# Editing a helical minibinder against a lipocalin-like protein

A phenylalanine sits in a strand just beyond a short asparagine–glycine loop, with a tyrosine and a second phenylalanine close by in the sequence. It marks a site rich in aromatic side chains on the target, a lipocalin-like domain-containing protein from Chitinophagaceae.

The target sequence, which may be one domain of that protein: MKKSFIAAFIFCSLLSSASCGHPAEVNITGNWRLDSIYDYYNGFSFTNKNPSPQEVYEYRDNNTVLRKGMGEQLEYRYHRNDSILSLSDQTGRPADEFVILHVDDNLMALKKNKSPLFGGKNQRRYEVRYFSRVQ

The starting minibinder, 67 residues long: QEEERRKEILDFFIKMTKFYREQLEKYEERRRKGKLSEEAEKKFKRFRKAFKEFLKEFMEYLKRQAQ

Structure prediction before any mutation:
Amino acid sequence: MKKSFIAAFIFCSLLSSASCGHPAEVNITGNWRLDSIYDYYNGFSFTNKNPSPQEVYEYRDNNTVLRKGMGEQLEYRYHRNDSILSLSDQTGRPADEFVILHVDDNLMALKKNKSPLFGGKNQRRYEVRYFSRVQ
Amino acid sequence: QEEERRKEILDFFIKMTKFYREQLEKYEERRRKGKLSEEAEKKFKRFRKAFKEFLKEFMEYLKRQAQ
């Protein structure tokens, strides 16, 4: 419980600082553990702590990223253009597109805009995934 | 794909409902202990309203699926 409040507070502070930085300057290669997902829906928001236990993304120098978790490995290709991080599957089909909100040596925050759930015109929906660098 | 979207809607409904119940329990506990500030009351009221609006949209979605 105390660790969750501290982590949330640190995330909020880092996001504020990141609006002034240049995320493209930090190398994202290495291993990143998914710590939490922030979900936003029309002013309603919540954070899921430990959404996929031990899910780790390994970004490699050859533009591949491995999603590891639940006893499986899935390979994607990634491309970074400024603050946009795009993932595609092995056939070249788009898999995910993120906006890098913040990245430093220890923390990465990726935002994904999501389609409306019910087709409403006033529905704004997105998620932010928070990662910690690990060995 | 309509099947993939249906799964996404159901998954989100489950997450929203679970989260709402957890927040309601915390709110009621704080209210019983007299530790609920005026600001926290306003935040929870907005939160409850947003959840009710989501439920209305979800019920309308279910009605359309039954047609």

That phenylalanine is the target's F44, and its aromatic neighbours are Y41 and F46. The site also takes in L117, F118 and K121 on a loop of the target, and R125 on a strand.

Every structure and outcome here was predicted by a computer model, and none was measured in an experiment. Each step edited the best design so far, called the reference, and was compared with it. The first reference was the starting design, which the model could not place reliably on the target.

## Step 1: E8M, F54A and Y61W

With E8M in helix 1 and F54A and Y61W in helix 2, the modelled interaction stayed about the same. The edits removed a charge, deleted one ring and enlarged another. Neither design had a dependable position on the target, so there were no contacts to compare, and the starting design remained the reference.

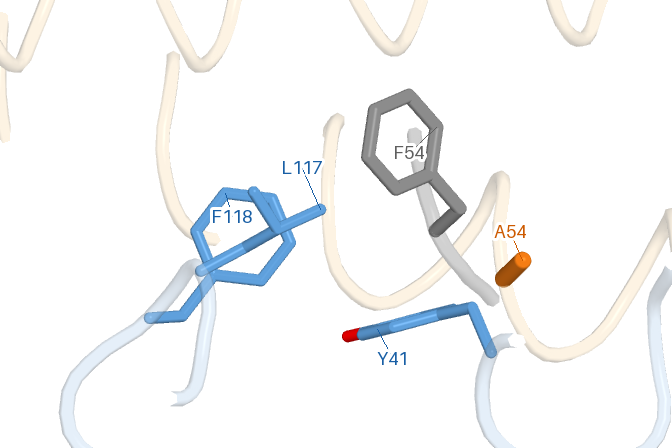
F54A near the target's Y41, L117 and F118, with the old side chain in gray, the new one in orange and target residues in blue. In every panel, a dashed line is a polar contact in that particular model; the text goes by what most predictions agree on, which may be fewer bonds.

## Step 2: F12M and F19H

F12M and F19H, both in helix 1, strengthened the modelled interaction. The previously unplaced binder now settled on the site. M12 lay against the target's F46 and L117, while H19 met F44 and F46 and hydrogen-bonded to the backbone of S45.

Methionine can bend to fit between hydrophobic groups, and histidine keeps a flat ring while adding nitrogens that can pair with a strand's backbone. Either could have helped. Both edits entered the reference.

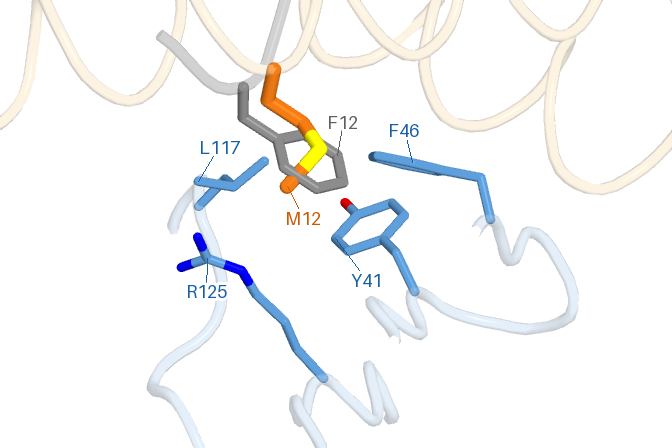
F12M with the target's Y41, F46, L117 and R125.

## Step 3: R5K

R5K in helix 1 left the modelled interaction essentially unchanged. Like arginine, lysine hydrogen-bonded to the backbone of the target's P116 and held a positive charge near the positive R125. It also touched L117, to no evident benefit. The reference kept R5.

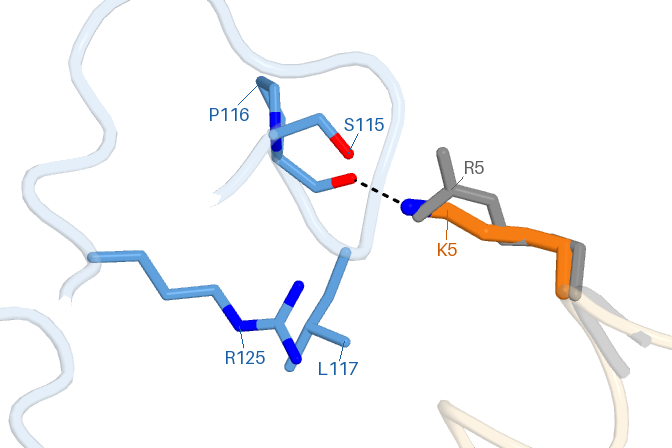
R5K beside the target's P116, L117 and R125.

## Step 4: F47L

The modelled interaction got weaker with F47L in helix 2. The binder's F47 had rested on the target's F44, and with leucine the complex could no longer be placed with confidence. A branched side chain may have fitted that ring less well in this design, though the contacts do not settle the cause. The edit was dropped.

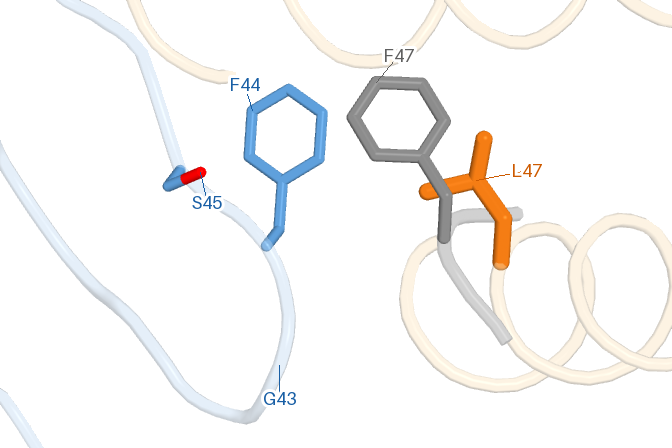
F47L next to the target's G43, F44 and S45.

## Step 5: E8A and F54M

Combining E8A in helix 1 with F54M in helix 2 made the modelled interaction much weaker. E8 had leaned on the target's L117 and formed a salt bridge with R125, while F54 had nestled against the target's Y41 and F118.

Alanine cannot make that bridge, and methionine lacks a broad aromatic face. The variant had no reliable placement, and the two losses could not be separated. Neither edit was kept.

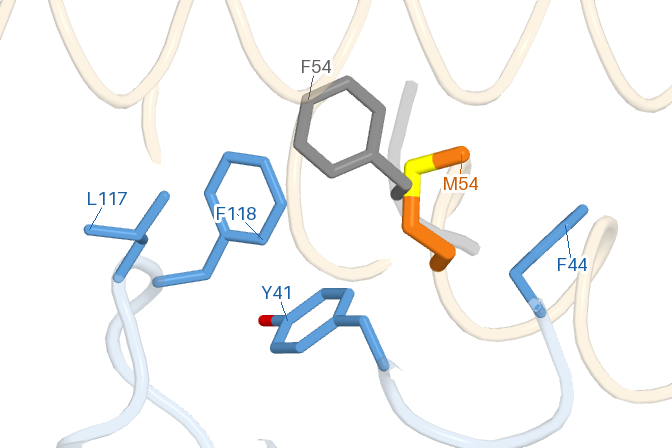
F54M among the target's Y41, F44, L117 and F118.

## Step 6: M16L, F54W and F58Y

M16L in helix 1, together with F54W and F58Y in helix 2, weakened the modelled interaction. In the reference, M16 touched the target's F44, F54 touched Y41 and F118, and F58 touched F118. The variant's position was uncertain.

These edits look conservative, but leucine adds a branch, tryptophan a second ring and tyrosine a hydroxyl. Any of them might have disturbed a close fit. The reference stood.

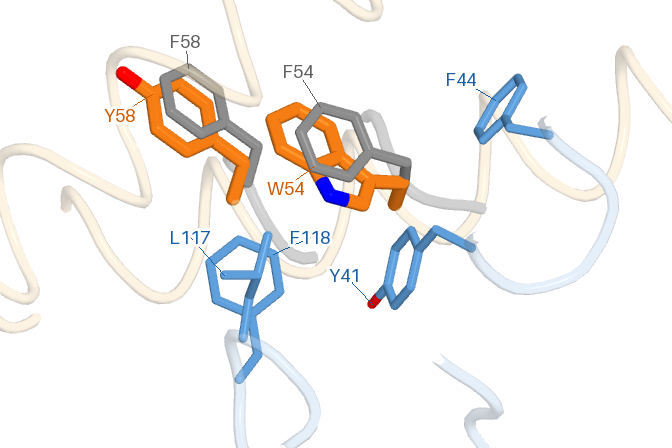
F54W and F58Y with the target's Y41, F44, L117 and F118.

## Step 7: R5K and I9V

Pairing R5K with I9V in helix 1 gave a weaker modelled interaction. R5 had bonded to the backbone of the target's P116, and I9 had covered L117 and F118. After the edits, the binder had no well-defined place on the target.

R5K alone had been neutral on this same reference, which points to I9V. Valine is one carbon smaller and probably filled the space beside the target's hydrophobic loop less well. The pair was set aside.

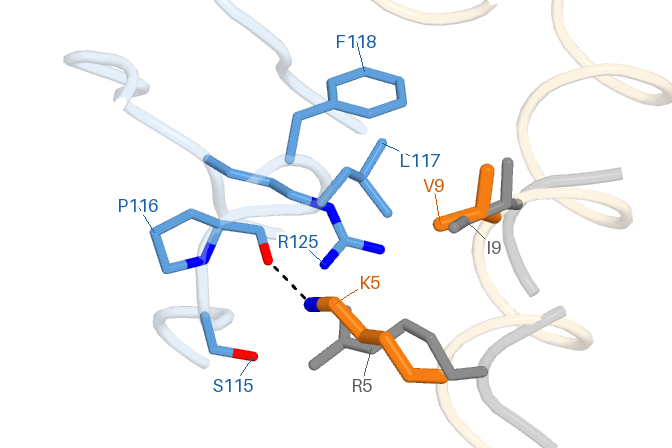
R5K and I9V facing the target's P116, L117, F118 and R125.

## Step 8: R5V

With R5V in helix 1, the modelled interaction held about level. Valine gave up the hydrogen bond to the backbone of the target's P116 and made no lasting contact, but it also removed a positive charge near R125. Elsewhere, the binder's M12 reached the target's Y41, while E57 lost its hydrogen bond to that tyrosine. These changes may have cancelled, or simply mattered little. R5 stayed.

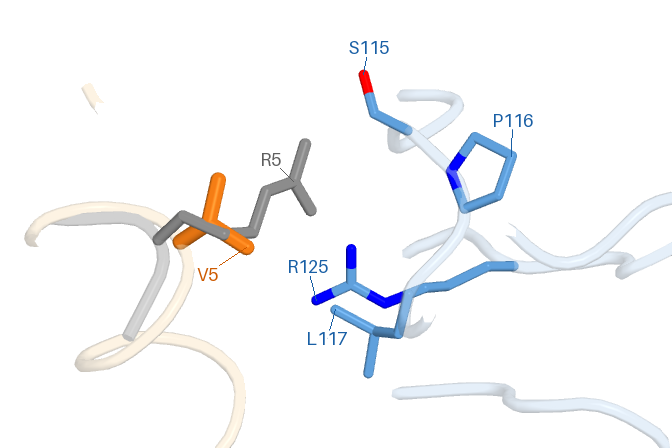
R5V beside the target's P116, L117 and R125.

## Step 9: E57D

E57D in helix 2 made the modelled interaction much stronger. Glutamate had hydrogen-bonded to the target's Y41 and Q123 and rested on F118. The shorter aspartate kept only the F118 contact. The binder's M12 gained contact with the target's Y41, and R5 lost its bond to the P116 backbone.

The contacts do not explain so large a gain, especially as similar shifts accompanied the neutral R5V. A shorter acid may have let the helices seat more comfortably. This design became the reference.

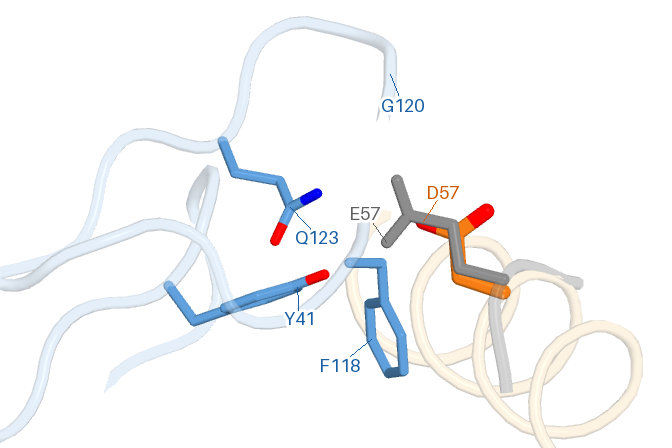
E57D with the target's Y41, F118, G120 and Q123.

## Step 10: F47D and A50T

The modelled interaction grew stronger with F47D and A50T in helix 2. D47 still lay against the target's F44, as phenylalanine had. A50 had touched the target's G43 and F44, whereas the larger T50 reached Y41, N42 and F44.

Threonine offers a methyl for the rings and a hydroxyl suited to a polar loop, although neither edit was tested alone. The result also showed that position 47 did not need a ring here, so the earlier loss with leucine was no general rule. Both edits were carried forward.

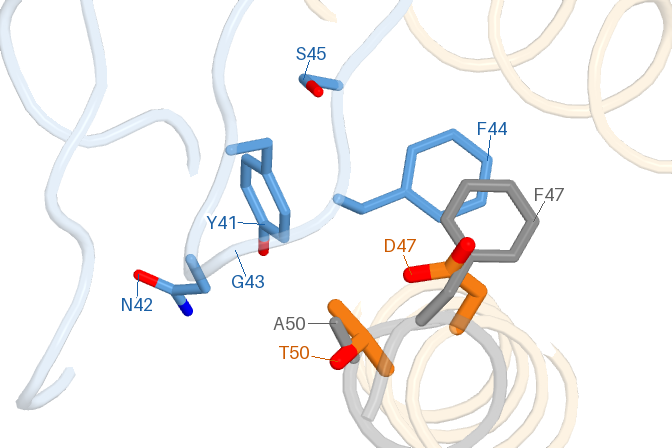
A50T and F47D along the target's Y41, N42, G43, F44 and S45.

## Step 11: I9F, M16V and Y20L

I9F, M16V and Y20L, all in helix 1, left the modelled interaction far weaker. I9 had covered the target's L117 and F118, M16 had spanned Y41, F44 and F46, and Y20 had rested on F44. The variant could not be positioned reliably.

Phenylalanine may have crowded the loop, while valine and leucine may have fallen short of the rings. Keeping all three positions hydrophobic was not enough, and the reference was retained.

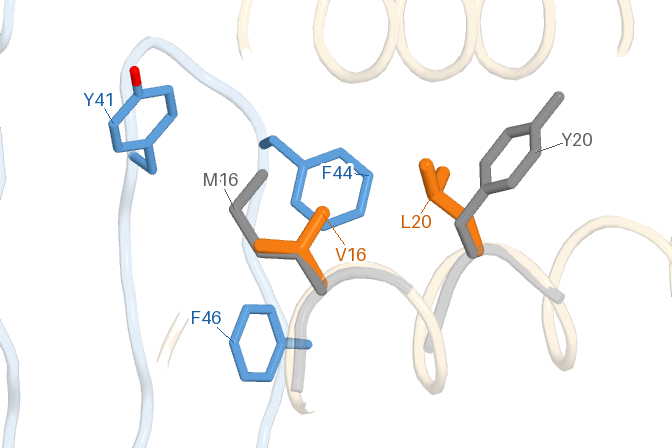
M16V and Y20L near the target's Y41, F44 and F46, with the variant laid onto the earlier design's pose.

## Step 12: I9Q and D57V

A much weaker modelled interaction followed I9Q in helix 1 and D57V in helix 2. I9 had contacted the target's L117 and F118, and D57 had contacted F118. Again no dependable complex emerged.

Glutamine brought a polar amide to an oily patch, and valine replaced the aspartate that had helped in step 9. Either could account for the loss, and both were discarded.

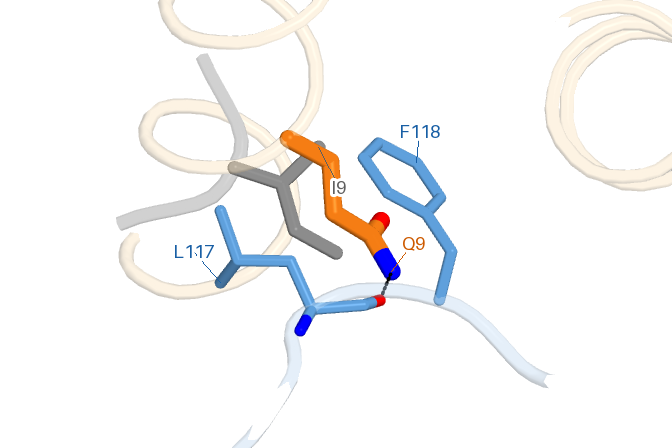
I9Q facing the target's L117 and F118.

## Step 13: E8M, F58M and Y61A

E8M in helix 1, with F58M and Y61A in helix 2, made little difference to the modelled interaction. M8 lost the salt bridge to the target's R125 and only grazed L117, and the binder's R5 lost a hydrogen bond to the L117 backbone. M58 met the target's F118 more fully than F58 had, and A61 still touched it.

The salt bridge thus seemed dispensable in this combination, which hints that F54M mattered in step 5, albeit on an earlier reference. None of the edits was adopted.

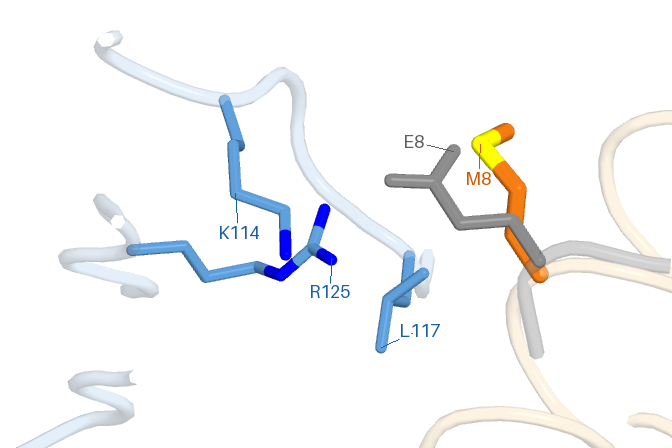
E8M near the target's K114, L117 and R125.

## Step 14: M12F

Restoring phenylalanine in helix 1 with M12F kept the modelled interaction about where it was. F12 retained methionine's contacts with the target's Y41, F46 and L117 and added D39. The binder's Q23 gained contact with the target's F44 as F51 lost it, and F58 settled against F118.

Either hydrophobic residue fitted here. That suggests F19H drove the gain in step 2, though the design had changed since. The reference kept M12.

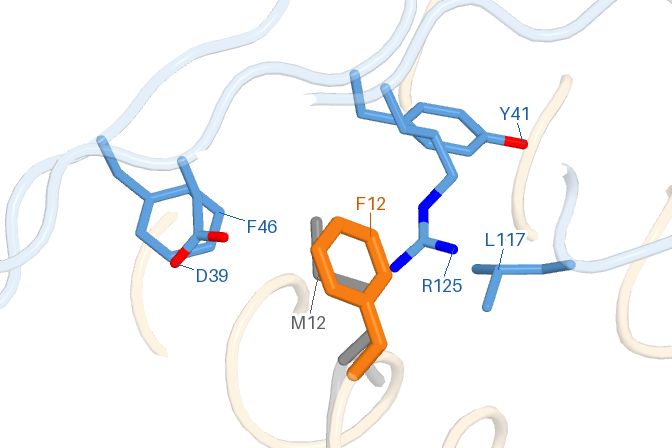
M12F among the target's D39, Y41, F46, L117 and R125.

## Step 15: E4A, K15Q and Q23K

Together, E4A, K15Q and Q23K in helix 1 produced a stronger modelled interaction. Position 4 had no stable contact before or after. Q15 kept lysine's contact with the target's F46 and added a hydrogen bond to N48. K23, unlike the glutamine before it, lay along the target's F44 and bonded to the S45 backbone.

Both new side chains can set their carbon chains against a ring and reach a polar partner with their tips. That plausibly helped, although no edit was isolated. All three joined the reference.

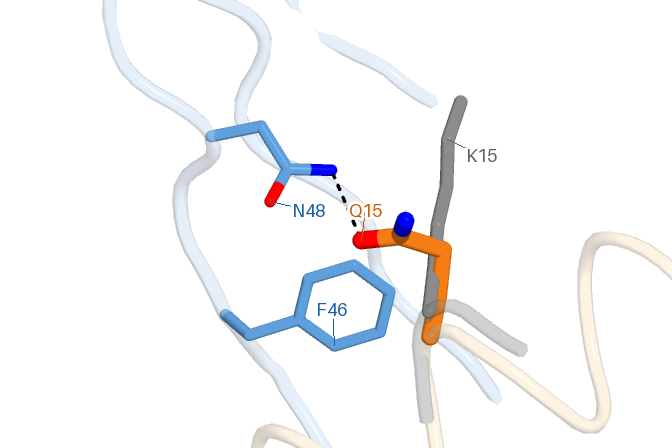
K15Q with the target's F46 and N48.

## Step 16: E8D, M16T and H19Y

The modelled interaction became much weaker with E8D, M16T and H19Y in helix 1. D8 kept the salt bridge to the target's R125 but no longer reached L117. T16 held on to the target's F44 but lost Y41. Y19 lay across F44, S45 and F46 without histidine's hydrogen bond to N48.

The binder's Q15 also lost its bond to N48, and K23 lost both F44 and the S45 backbone. Shorter side chains at 8 and 16 and a bulkier ring at 19 may together have shifted the helix. The edits were not kept.

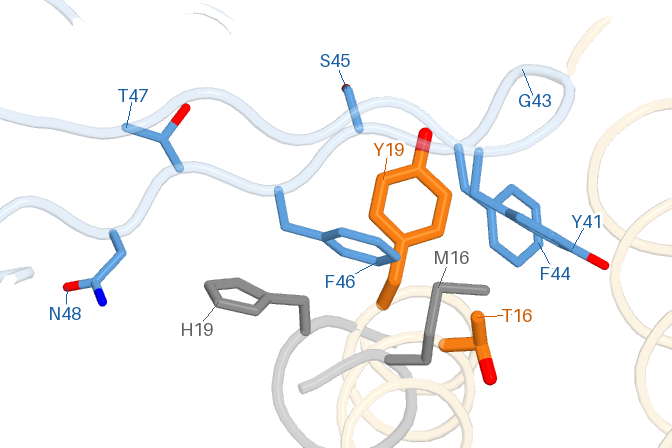
H19Y and M16T along the target's Y41, F44, S45, F46 and N48.

## The final design

The best design was the one from step 15: QEEARRKEILDMFIQMTKHYREKLEKYEERRRKGKLSEEAEKKFKRDRKTFKEFLKDFMEYLKRQAQ

It carried E4A, F12M, K15Q, F19H, Q23K, F47D, A50T and E57D. Its modelled interaction was far stronger than the starting design's, and its interface was predicted with confidence. In this complex, the binder's D57 and E60 formed salt bridges with the target's K121, while T50 and K43 hydrogen-bonded to the target's backbone at N42 and G43, respectively.

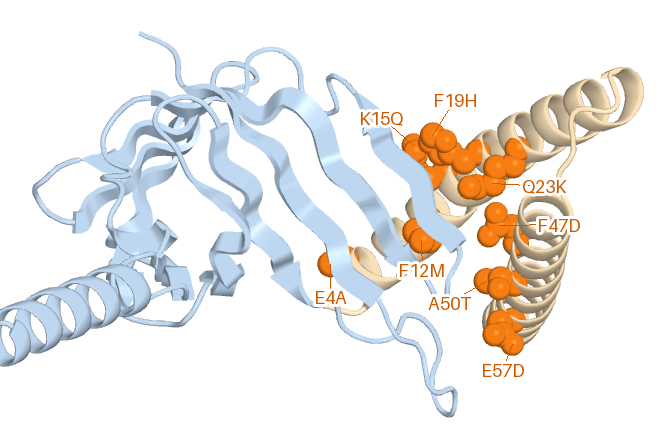
The whole final complex, with the target in pale blue, the binder in pale orange and side chains that differ from the start as orange spheres.

## What this target wants from a binder

The predictions favor a closely fitted hydrophobic centre: isoleucine at binder position 9 against the target's L117 and F118, methionine or phenylalanine at 12, methionine at 16 against Y41 and F44, and phenylalanine at 54 against Y41 and F118. Every variant that changed 9, 16 or 54 in a well-placed design had a weaker modelled interaction, though always alongside other edits.

Around that centre, they favor side chains that both touch a ring and make a hydrogen bond: the binder's Q15, H19 and K23 along the target's F44 to N48, and T50 by its N42 loop. The clearest single preference was for aspartate over glutamate at 57, near the target's F118 and K121.

Binder position 5 was tolerant, as were 8, 58 and 61 in one combination. The predictions argue against resizing the central side chains or making them polar, and against assuming that an added contact means a stronger modelled interaction.